The starting design is a 93-residue minibinder that lays its first helix across bacterial 7,8-dihydroneopterin aldolase, an enzyme of folate synthesis.

Target: MARHPDDPEDDLFGDEELDPDEDAEDLEPVVTVEISGLSVFTHHGVEEAERQVGQRLVFDVSFAVGASDATVTDRVEDTVDYADAAQQVLLVAQERSYRTLERLCSVVADRMIEHYGAEAVTVRAAKPEPPMPVSVDEVAVEVHRERA

Starting design: SKGERPFTPDEKEKISRYAAYYLMNLGIRAARERGDDAVADEIEDLKQRLADGKVSPAEALARILRLFEENNLPFESPEQRDHIRRLAARLAQ

Co-folded model of the target and the binder:
Amino acid sequence: MARHPDDPEDDLFGDEELDPDEDAEDLEPVVTVEISGLSVFTHHGVEEAERQVGQRLVFDVSFAVGASDATVTDRVEDTVDYADAAQQVLLVAQERSYRTLERLCSVVADRMIEHYGAEAVTVRAAKPEPPMPVSVDEVAVEVHRERA
Amino acid sequence: SKGERPFTPDEKEKISRYAAYYLMNLGIRAARERGDDAVADEIEDLKQRLADGKVSPAEALARILRLFEENNLPFESPEQRDHIRRLAARLAQ
């Protein structure tokens, strides 16, 4: 069995071939939870008039959780409760008014990090009927956050 | 009375404008989706007249609400419809 030039035994920092049966928390699969097309009537906006009228927003939320044991154990207590996650998005969107979609999306992302230990979150909020004279199909903002 | 003061004239104009554009864009989408291009074109014309200042925001809002009723255009939910109707009543005061 010939030794490769890149395999010195005593100085291998990451050069040794990975043993696929070694289990470590850092080697476990990352699970991504996706909630798509979550529709909610909301009262956000810079202008008071926009907040008074309100509008429907459509959320798409994707968040990665690390070290998910459910991929191995098949136990419900080892999963993220995605129905609860959807409810948390609704609560953020309706519990108070924000002036900007950027801030709203950031607060949703923070909630995913705080409640589920998400390592990375992408939040998109769209206005499918923007209250503007110009004809567009939608106006949307997308925010990406990573846990520090 | 409690919690609901009358809107100022400036507030009425701004709220009526936002509501009109929101409902006109919703109505255009709903009409196009069901193939009712005549209704969608009528709403597009109303939207252009509002943008050009040829109709007031209050007139535009009243007109689009009437178009929703006459053409059975769907609101997004009963809650949205009731909210908009209450808001329109406050704007009329």
């Amino acid at each position: 069995m010939a030794r490769h030039p890149d395999d010195p035994e005593d100085d291998l920092f990451g050069d040794e071939e990975l043993d696929p049966d070694e289990d470590a928390e850092d080697l476990e699969p990352v699970v991504t939870v996706e909630i798509s097309g979550l529709s909610v009537f909301t009262h956000h906006g810079v202008e008071e008039a926009e907040r008074q009228v309100g509008q429907r927003l459509v959320f798409d939320v994707s968040f990665a959780v690390g070290a998910s044991d459910a991929t191995v154990t098949d136990r419900v207590e080892d999963t993220v409760d995605y129905a609860d996650a959807a409810q948390q998005v609704l609560l953020v969107a309706q519990e108070r008014s924000y002036r900007t979609l950027e801030r709203l999306c950031s607060v949703v992302a923070d909630r995913m990090i705080e409640h589920y230990g998400a390592e990375a979150v992408t939040v998109r909020a769209a206005k499918p009927e923007p209250p503007m004279p110009v004809s567009v199909d939608e106006v949307a903002v997308e925010v990406h956050r990573e846990r520090a | 009375s409690k919690g609901e003061r009358p809107f100022t004239p400036d507030e009425k104009e701004k709220i009526s404008r936002y509501a009109a554009y929101y409902l006109m864009n919703l109505g255009i989408r709903a009409a196009r989706e069901r193939g009712d291009d005549a209704v969608a074109d009528e709403i597009e014309d109303l939207k252009q007249r509002l943008a050009d200042g040829k109709v007031s925001p209050a007139e535009a809002l009243a007109r689009i609400l009437r178009l929703f009723e006459e053409n059975n255009l769907p609101f997004e939910s009963p809650e949205q419809r009731d909210h908009i109707r209450r808001l329109a009543a406050r704007l009329a005061q």

Helix 1 of the binder runs from the target's helical patch at Ala49, Gln52 and Val53 to a target loop spanning Pro128 to Pro133. Helix 4 lies against target Phe41, His43 and Val53, with binder His83 hydrogen bonding to the backbone of target Gln52 and Val53. Helix 2 and the binder's loops add further contacts.

All structures and binding outcomes here are computed predictions, untested by experiment. Each trial makes one substitution in the reference, the best design so far, which is initially the starting design.

Q: Binder Tyr22, in helix 1, rests on target Gln55 and Glu129 and hydrogen bonds to the backbone of target Arg56. Is the binder improved by phenylalanine in place of Tyr22?

A: It appears not; predicted binding worsens, and tyrosine stays. Phenylalanine keeps the packing and adds target Val53, but lacks the hydroxyl for the backbone bond, which probably explains the loss.

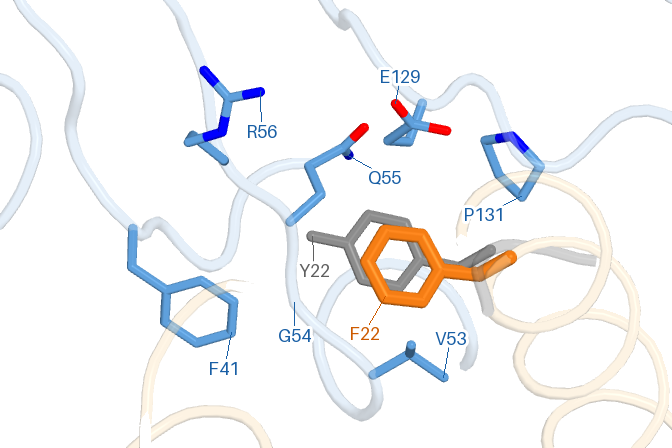
Phenylalanine (orange) in place of Tyr22 (gray), with target residues including Val53, Gln55, Arg56 and Glu129 in blue. These views use one predicted model apiece and draw its polar contacts as dashes; only those that persist from model to model count as bonds in the text.

Q: Binder Tyr21, in helix 1, lies along target Pro131, Met132 and Pro133. What is the expected outcome of glutamine in place of Tyr21?

A: Binding is likely comparable to the reference, which is kept. Glutamine finds no lasting contact, and binder Asn25 loses its bond to the backbone of target Pro130. The contacts do not explain why these losses cost so little.

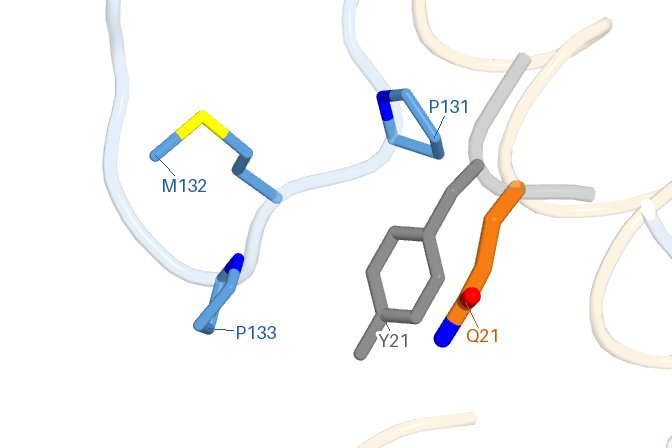
Glutamine in place of Tyr21, beside target Pro131, Met132 and Pro133.

Q: Binder Leu87, in helix 4, sits against target Val53. What does phenylalanine in place of Leu87 do to the interaction?

A: It is predicted to loosen it, so leucine stays. The ring touches target Gln52 as well as Val53, while binder Ile15 loses its contact with that glutamine. The larger, stiffer side chain may crowd a patch that leucine already fits.

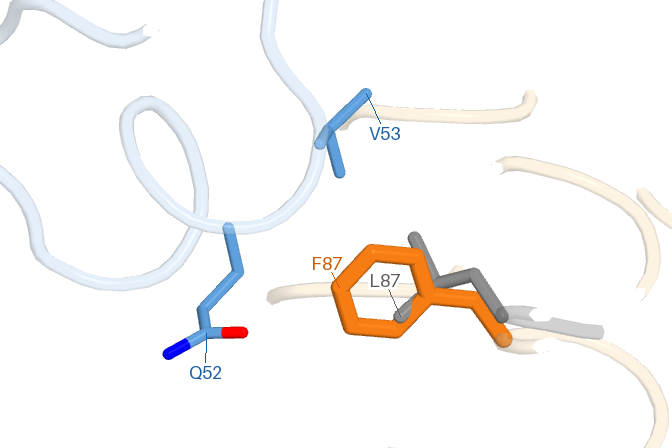
Phenylalanine in place of Leu87, with target Gln52 and Val53.

Q: Binder Phe7, in a loop, leans on target Gln52. Is glutamine in place of Phe7 expected to enhance or reduce affinity?

A: It is expected to do neither, and the reference stands. The new glutamine hydrogen bonds to target Gln52, which again loses touch with binder Ile15. A polar contact seems to be a fair exchange for the ring's packing.

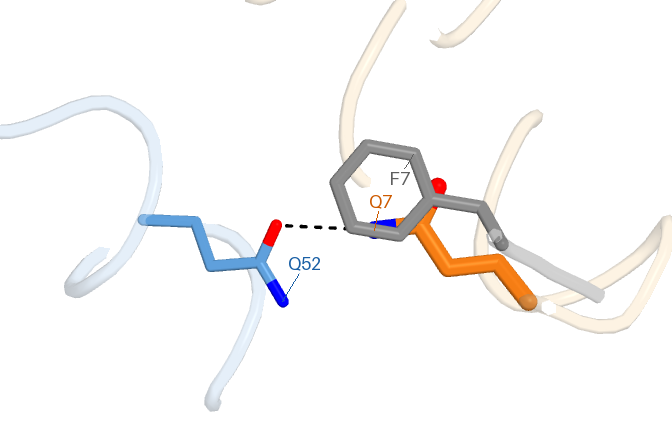
Glutamine in place of Phe7, next to target Gln52.

Q: Binder Leu26, in helix 1, packs against target Glu129. Does the variant with threonine in place of Leu26 bind less well than the reference?

A: No, it is predicted to bind just as well, though it is not carried forward. Threonine only grazes target Glu129, and binder Tyr22 gains contact with target Phe41. Close packing from position 26 appears dispensable.

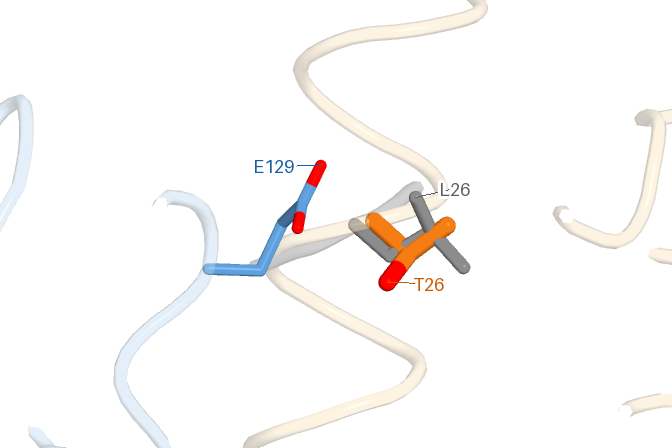
Threonine in place of Leu26, near target Glu129.

Q: Binder Lys47, in helix 2, hydrogen bonds to target Ser135. Should I expect methionine in place of Lys47 to leave binding intact, or change it?

A: Expect a change for the worse, so lysine is retained. Methionine settles against target Pro133 and Val134 but has no amino group to donate a hydrogen bond. The nonpolar contact apparently fails to repay the lost bond.

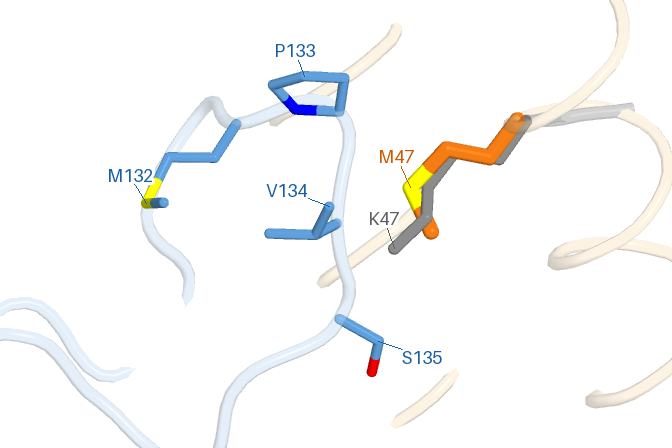
Methionine in place of Lys47, with target Met132 through Ser135.

Q: Binder Ala19, in helix 1, touches target Val53. Is the binder improved by lysine in place of Ala19?

A: It appears not; predicted binding worsens sharply, and alanine stays. Lysine still meets target Val53, and binder Tyr22 gains target Phe41, so the contacts alone show no cause. Plausibly a long, charged side chain is costly to accommodate where a methyl group met a hydrophobic surface.

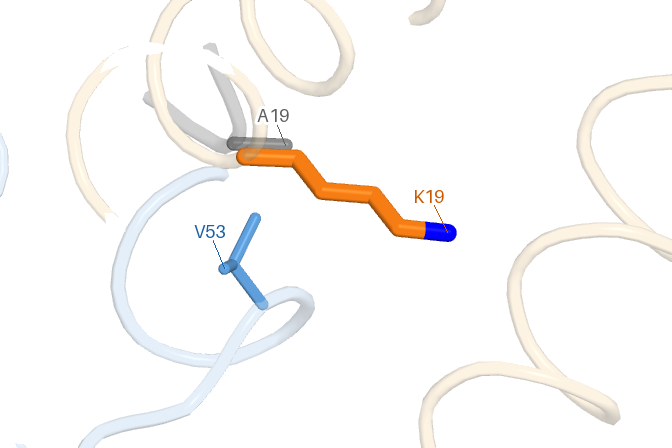
Lysine in place of Ala19, beside target Val53.

Q: Back in helix 1, binder Leu26 rests on target Glu129. What is the expected outcome of asparagine in place of Leu26?

A: Binding is likely impaired relative to the reference, and leucine remains. Asparagine hardly reaches target Glu129, but the same is true of the tolerated threonine, so that contact cannot explain the difference. Asparagine lacks threonine's methyl group and is a poor helix former, either of which may matter.

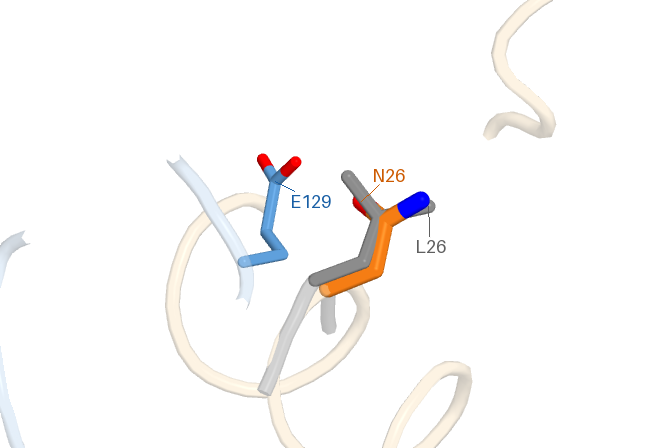
Asparagine in place of Leu26, near target Glu129.

Q: Binder Ala51, in helix 2, just brushes target Pro133. What does glycine in place of Ala51 do to the interaction?

A: Nothing notable; the modelled interaction holds, and the reference is unchanged. Glycine makes no consistent contact with the target, which suggests that the alanine methyl contributes little.

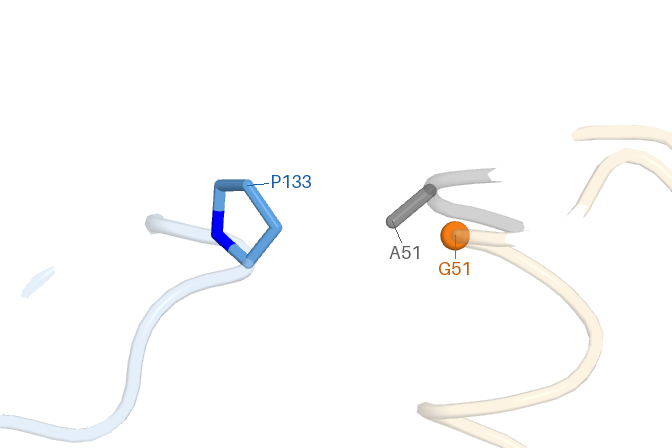
Glycine in place of Ala51, with target Pro133.

Q: The methyl group of binder Ala19 meets target Val53. Is serine in place of Ala19 expected to enhance or reduce affinity?

A: It is expected to reduce it, so alanine is kept. Serine scarcely contacts the valine, binder Tyr22 loses its bond to the backbone of target Arg56, and binder His83 loses target Phe41. Together with the lysine result, this suggests that position 19 needs to be both small and nonpolar.

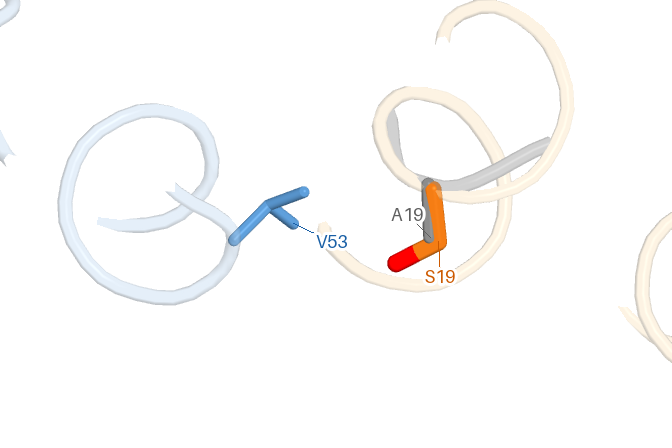
Serine in place of Ala19, beside target Val53.

Q: Binder Ile15, in helix 1, fits against target Ala49 and Gln52. Does the variant with tryptophan in place of Ile15 bind less well than the reference?

A: Yes, it is predicted to bind less well, and isoleucine stays. Tryptophan keeps those contacts and reaches target Glu48, but among other shifts binder Tyr18 loses target Glu47. The bulky ring may disturb how helix 1 is seated, despite touching more of the target.

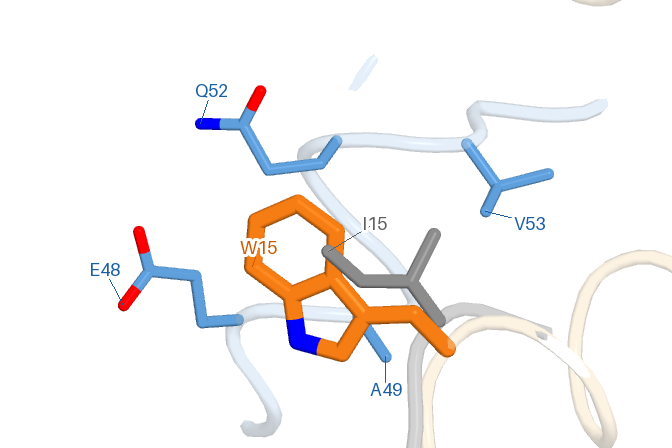
Tryptophan in place of Ile15, with target Glu48, Ala49, Gln52 and Val53.

Q: Binder Gln80, in helix 4, lies on Phe41 in a target strand. Should I expect asparagine in place of Gln80 to leave binding intact, or change it?

A: Expect it to stay intact; the reference keeps glutamine. The shorter amide still reaches target Phe41, which may be enough. Binder Tyr22 loses its bond to the backbone of target Arg56 without evident cost, so that bond may not be the whole reason tyrosine outperforms phenylalanine.

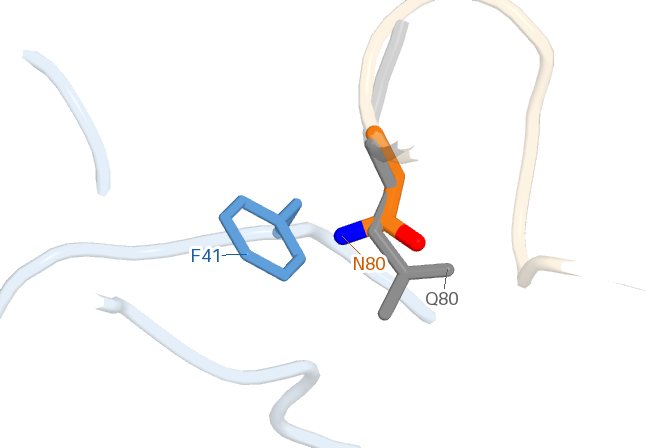
Asparagine in place of Gln80, next to target Phe41.

Q: Binder Glu76, in a loop, packs against target Arg56 and forms a salt bridge with it, while lying close to the like charge of target Glu129. Is the binder improved by serine in place of Glu76?

A: It appears so; predicted binding improves, and this variant becomes the reference. Serine still touches target Arg56 and hydrogen bonds to it, while binder Glu79 gains contact with target Phe41. Relief of the repulsion from target Glu129 probably helps to outweigh the lost salt bridge.

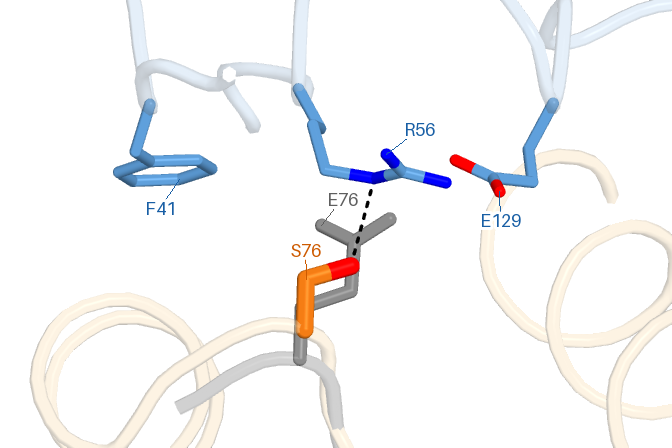
Serine in place of Glu76, with target Phe41, Arg56 and Glu129.

Q: Binder Lys14, in helix 1, makes only glancing contact with target Ala49. What is the expected outcome of valine in place of Lys14?

A: Binding is likely comparable to the Ser76 reference, which stands. Valine's contact with target Ala49 is just as faint, and binder Lys47 loses some packing against target Pro133. Position 14 seems too peripheral for this exchange to matter.

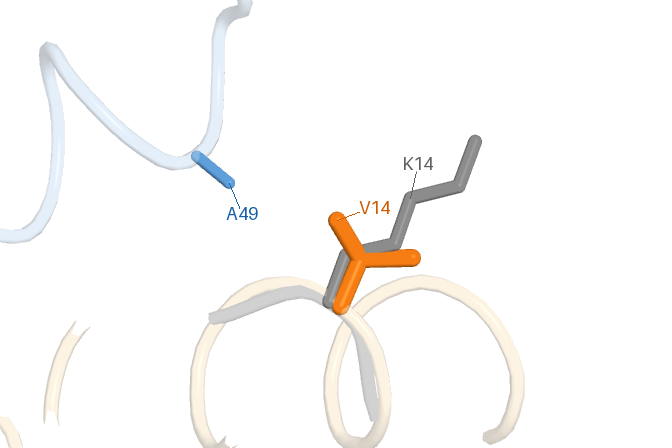
Valine in place of Lys14, near target Ala49.

Q: Binder Asn25, in helix 1, touches target Glu129 and hydrogen bonds to the backbone of target Pro130 and Met132. What does lysine in place of Asn25 do to the interaction?

A: It is predicted to loosen it, and asparagine stays. Lysine contacts target Glu129, Pro130 and Asp137, forms a salt bridge with that aspartate and bonds to the backbone of target Val136. However, the original backbone bonds disappear, as does the bond from binder Lys47 to target Ser135. A short amide matched to the loop seems worth more than a flexible charge pair.

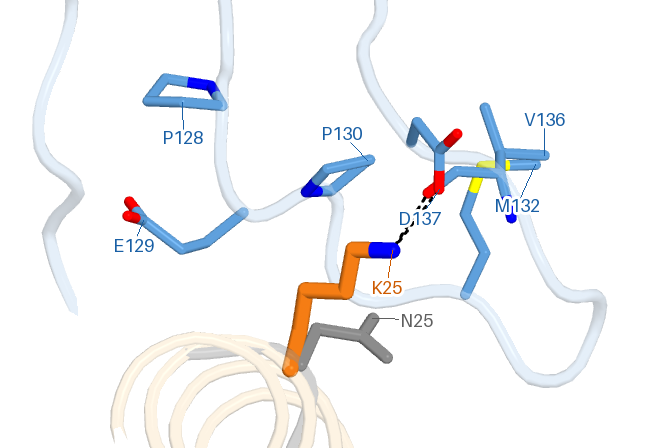
Lysine in place of Asn25, with target Glu129, Pro130, Met132, Val136 and Asp137.

Q: Binder Gln80 still rests on target Phe41. Is glutamate in place of Gln80 expected to enhance or reduce affinity?

A: It is expected to enhance it, and the substitution is carried forward. Glutamate keeps the contact with target Phe41, and binder Arg29 regains a hydrogen bond to the backbone of target Asp137 that is also seen in the starting design. The local contacts do not explain the gain. Since neutral asparagine brings no benefit, attraction to target Arg56 is a possible cause, although the asparagine variant still has Glu76.

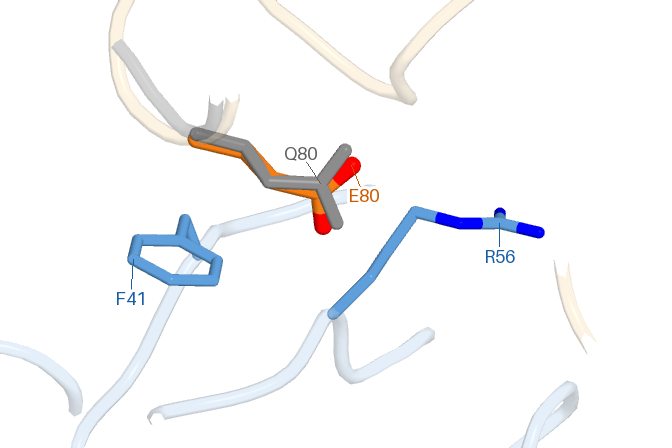
Glutamate in place of Gln80, with target Phe41 and Arg56.

Q: Which design ranks best overall?

A: The one with serine in place of Glu76 and glutamate in place of Gln80. It ranks far above the starting design in predicted binding, and its interface is modelled with confidence.

Final design: SKGERPFTPDEKEKISRYAAYYLMNLGIRAARERGDDAVADEIEDLKQRLADGKVSPAEALARILRLFEENNLPFSSPEERDHIRRLAARLAQ

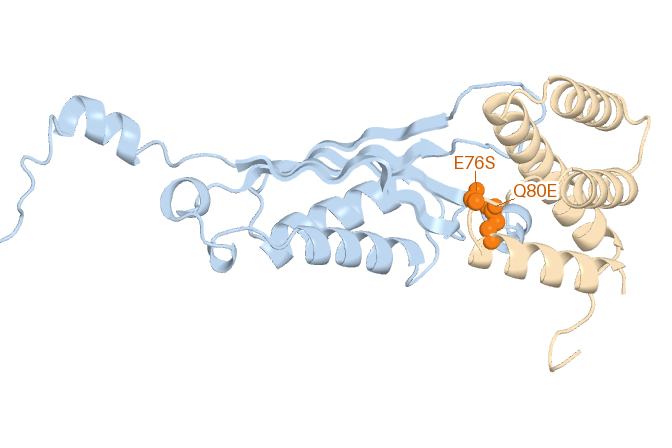
The whole final complex, with the target pale blue, the binder pale orange and the side chains of binder Ser76 and Glu80 as orange spheres.

Q: What does this target want from a binder?

A: Around target Ala49, Gln52 and Val53, the predictions favor nonpolar side chains of modest size: binder Ile15, Leu87 and especially Ala19. Along the target's loop and strand they favor well-placed hydrogen bonding groups, with binder Asn25 at the backbone of Pro130 and Met132, binder Lys47 at Ser135 and binder Tyr22 at the backbone of Arg56. Near target Arg56 and Glu129 they prefer a small, neutral serine at binder position 76, with glutamate at position 80 against target Phe41.

Binder Tyr18, Arg29 and His83 also make broad contact, though no trial tests them. Binder positions 7, 14, 21 and 51 tolerate the substitutions tried, and position 26 accepts threonine but not asparagine. The predictions argue against large aromatic rings at 15 and 87, polar or charged groups at 19, an acid close to target Glu129, and trading the hydrogen bonds at 22, 25 and 47 for extra packing or a new salt bridge.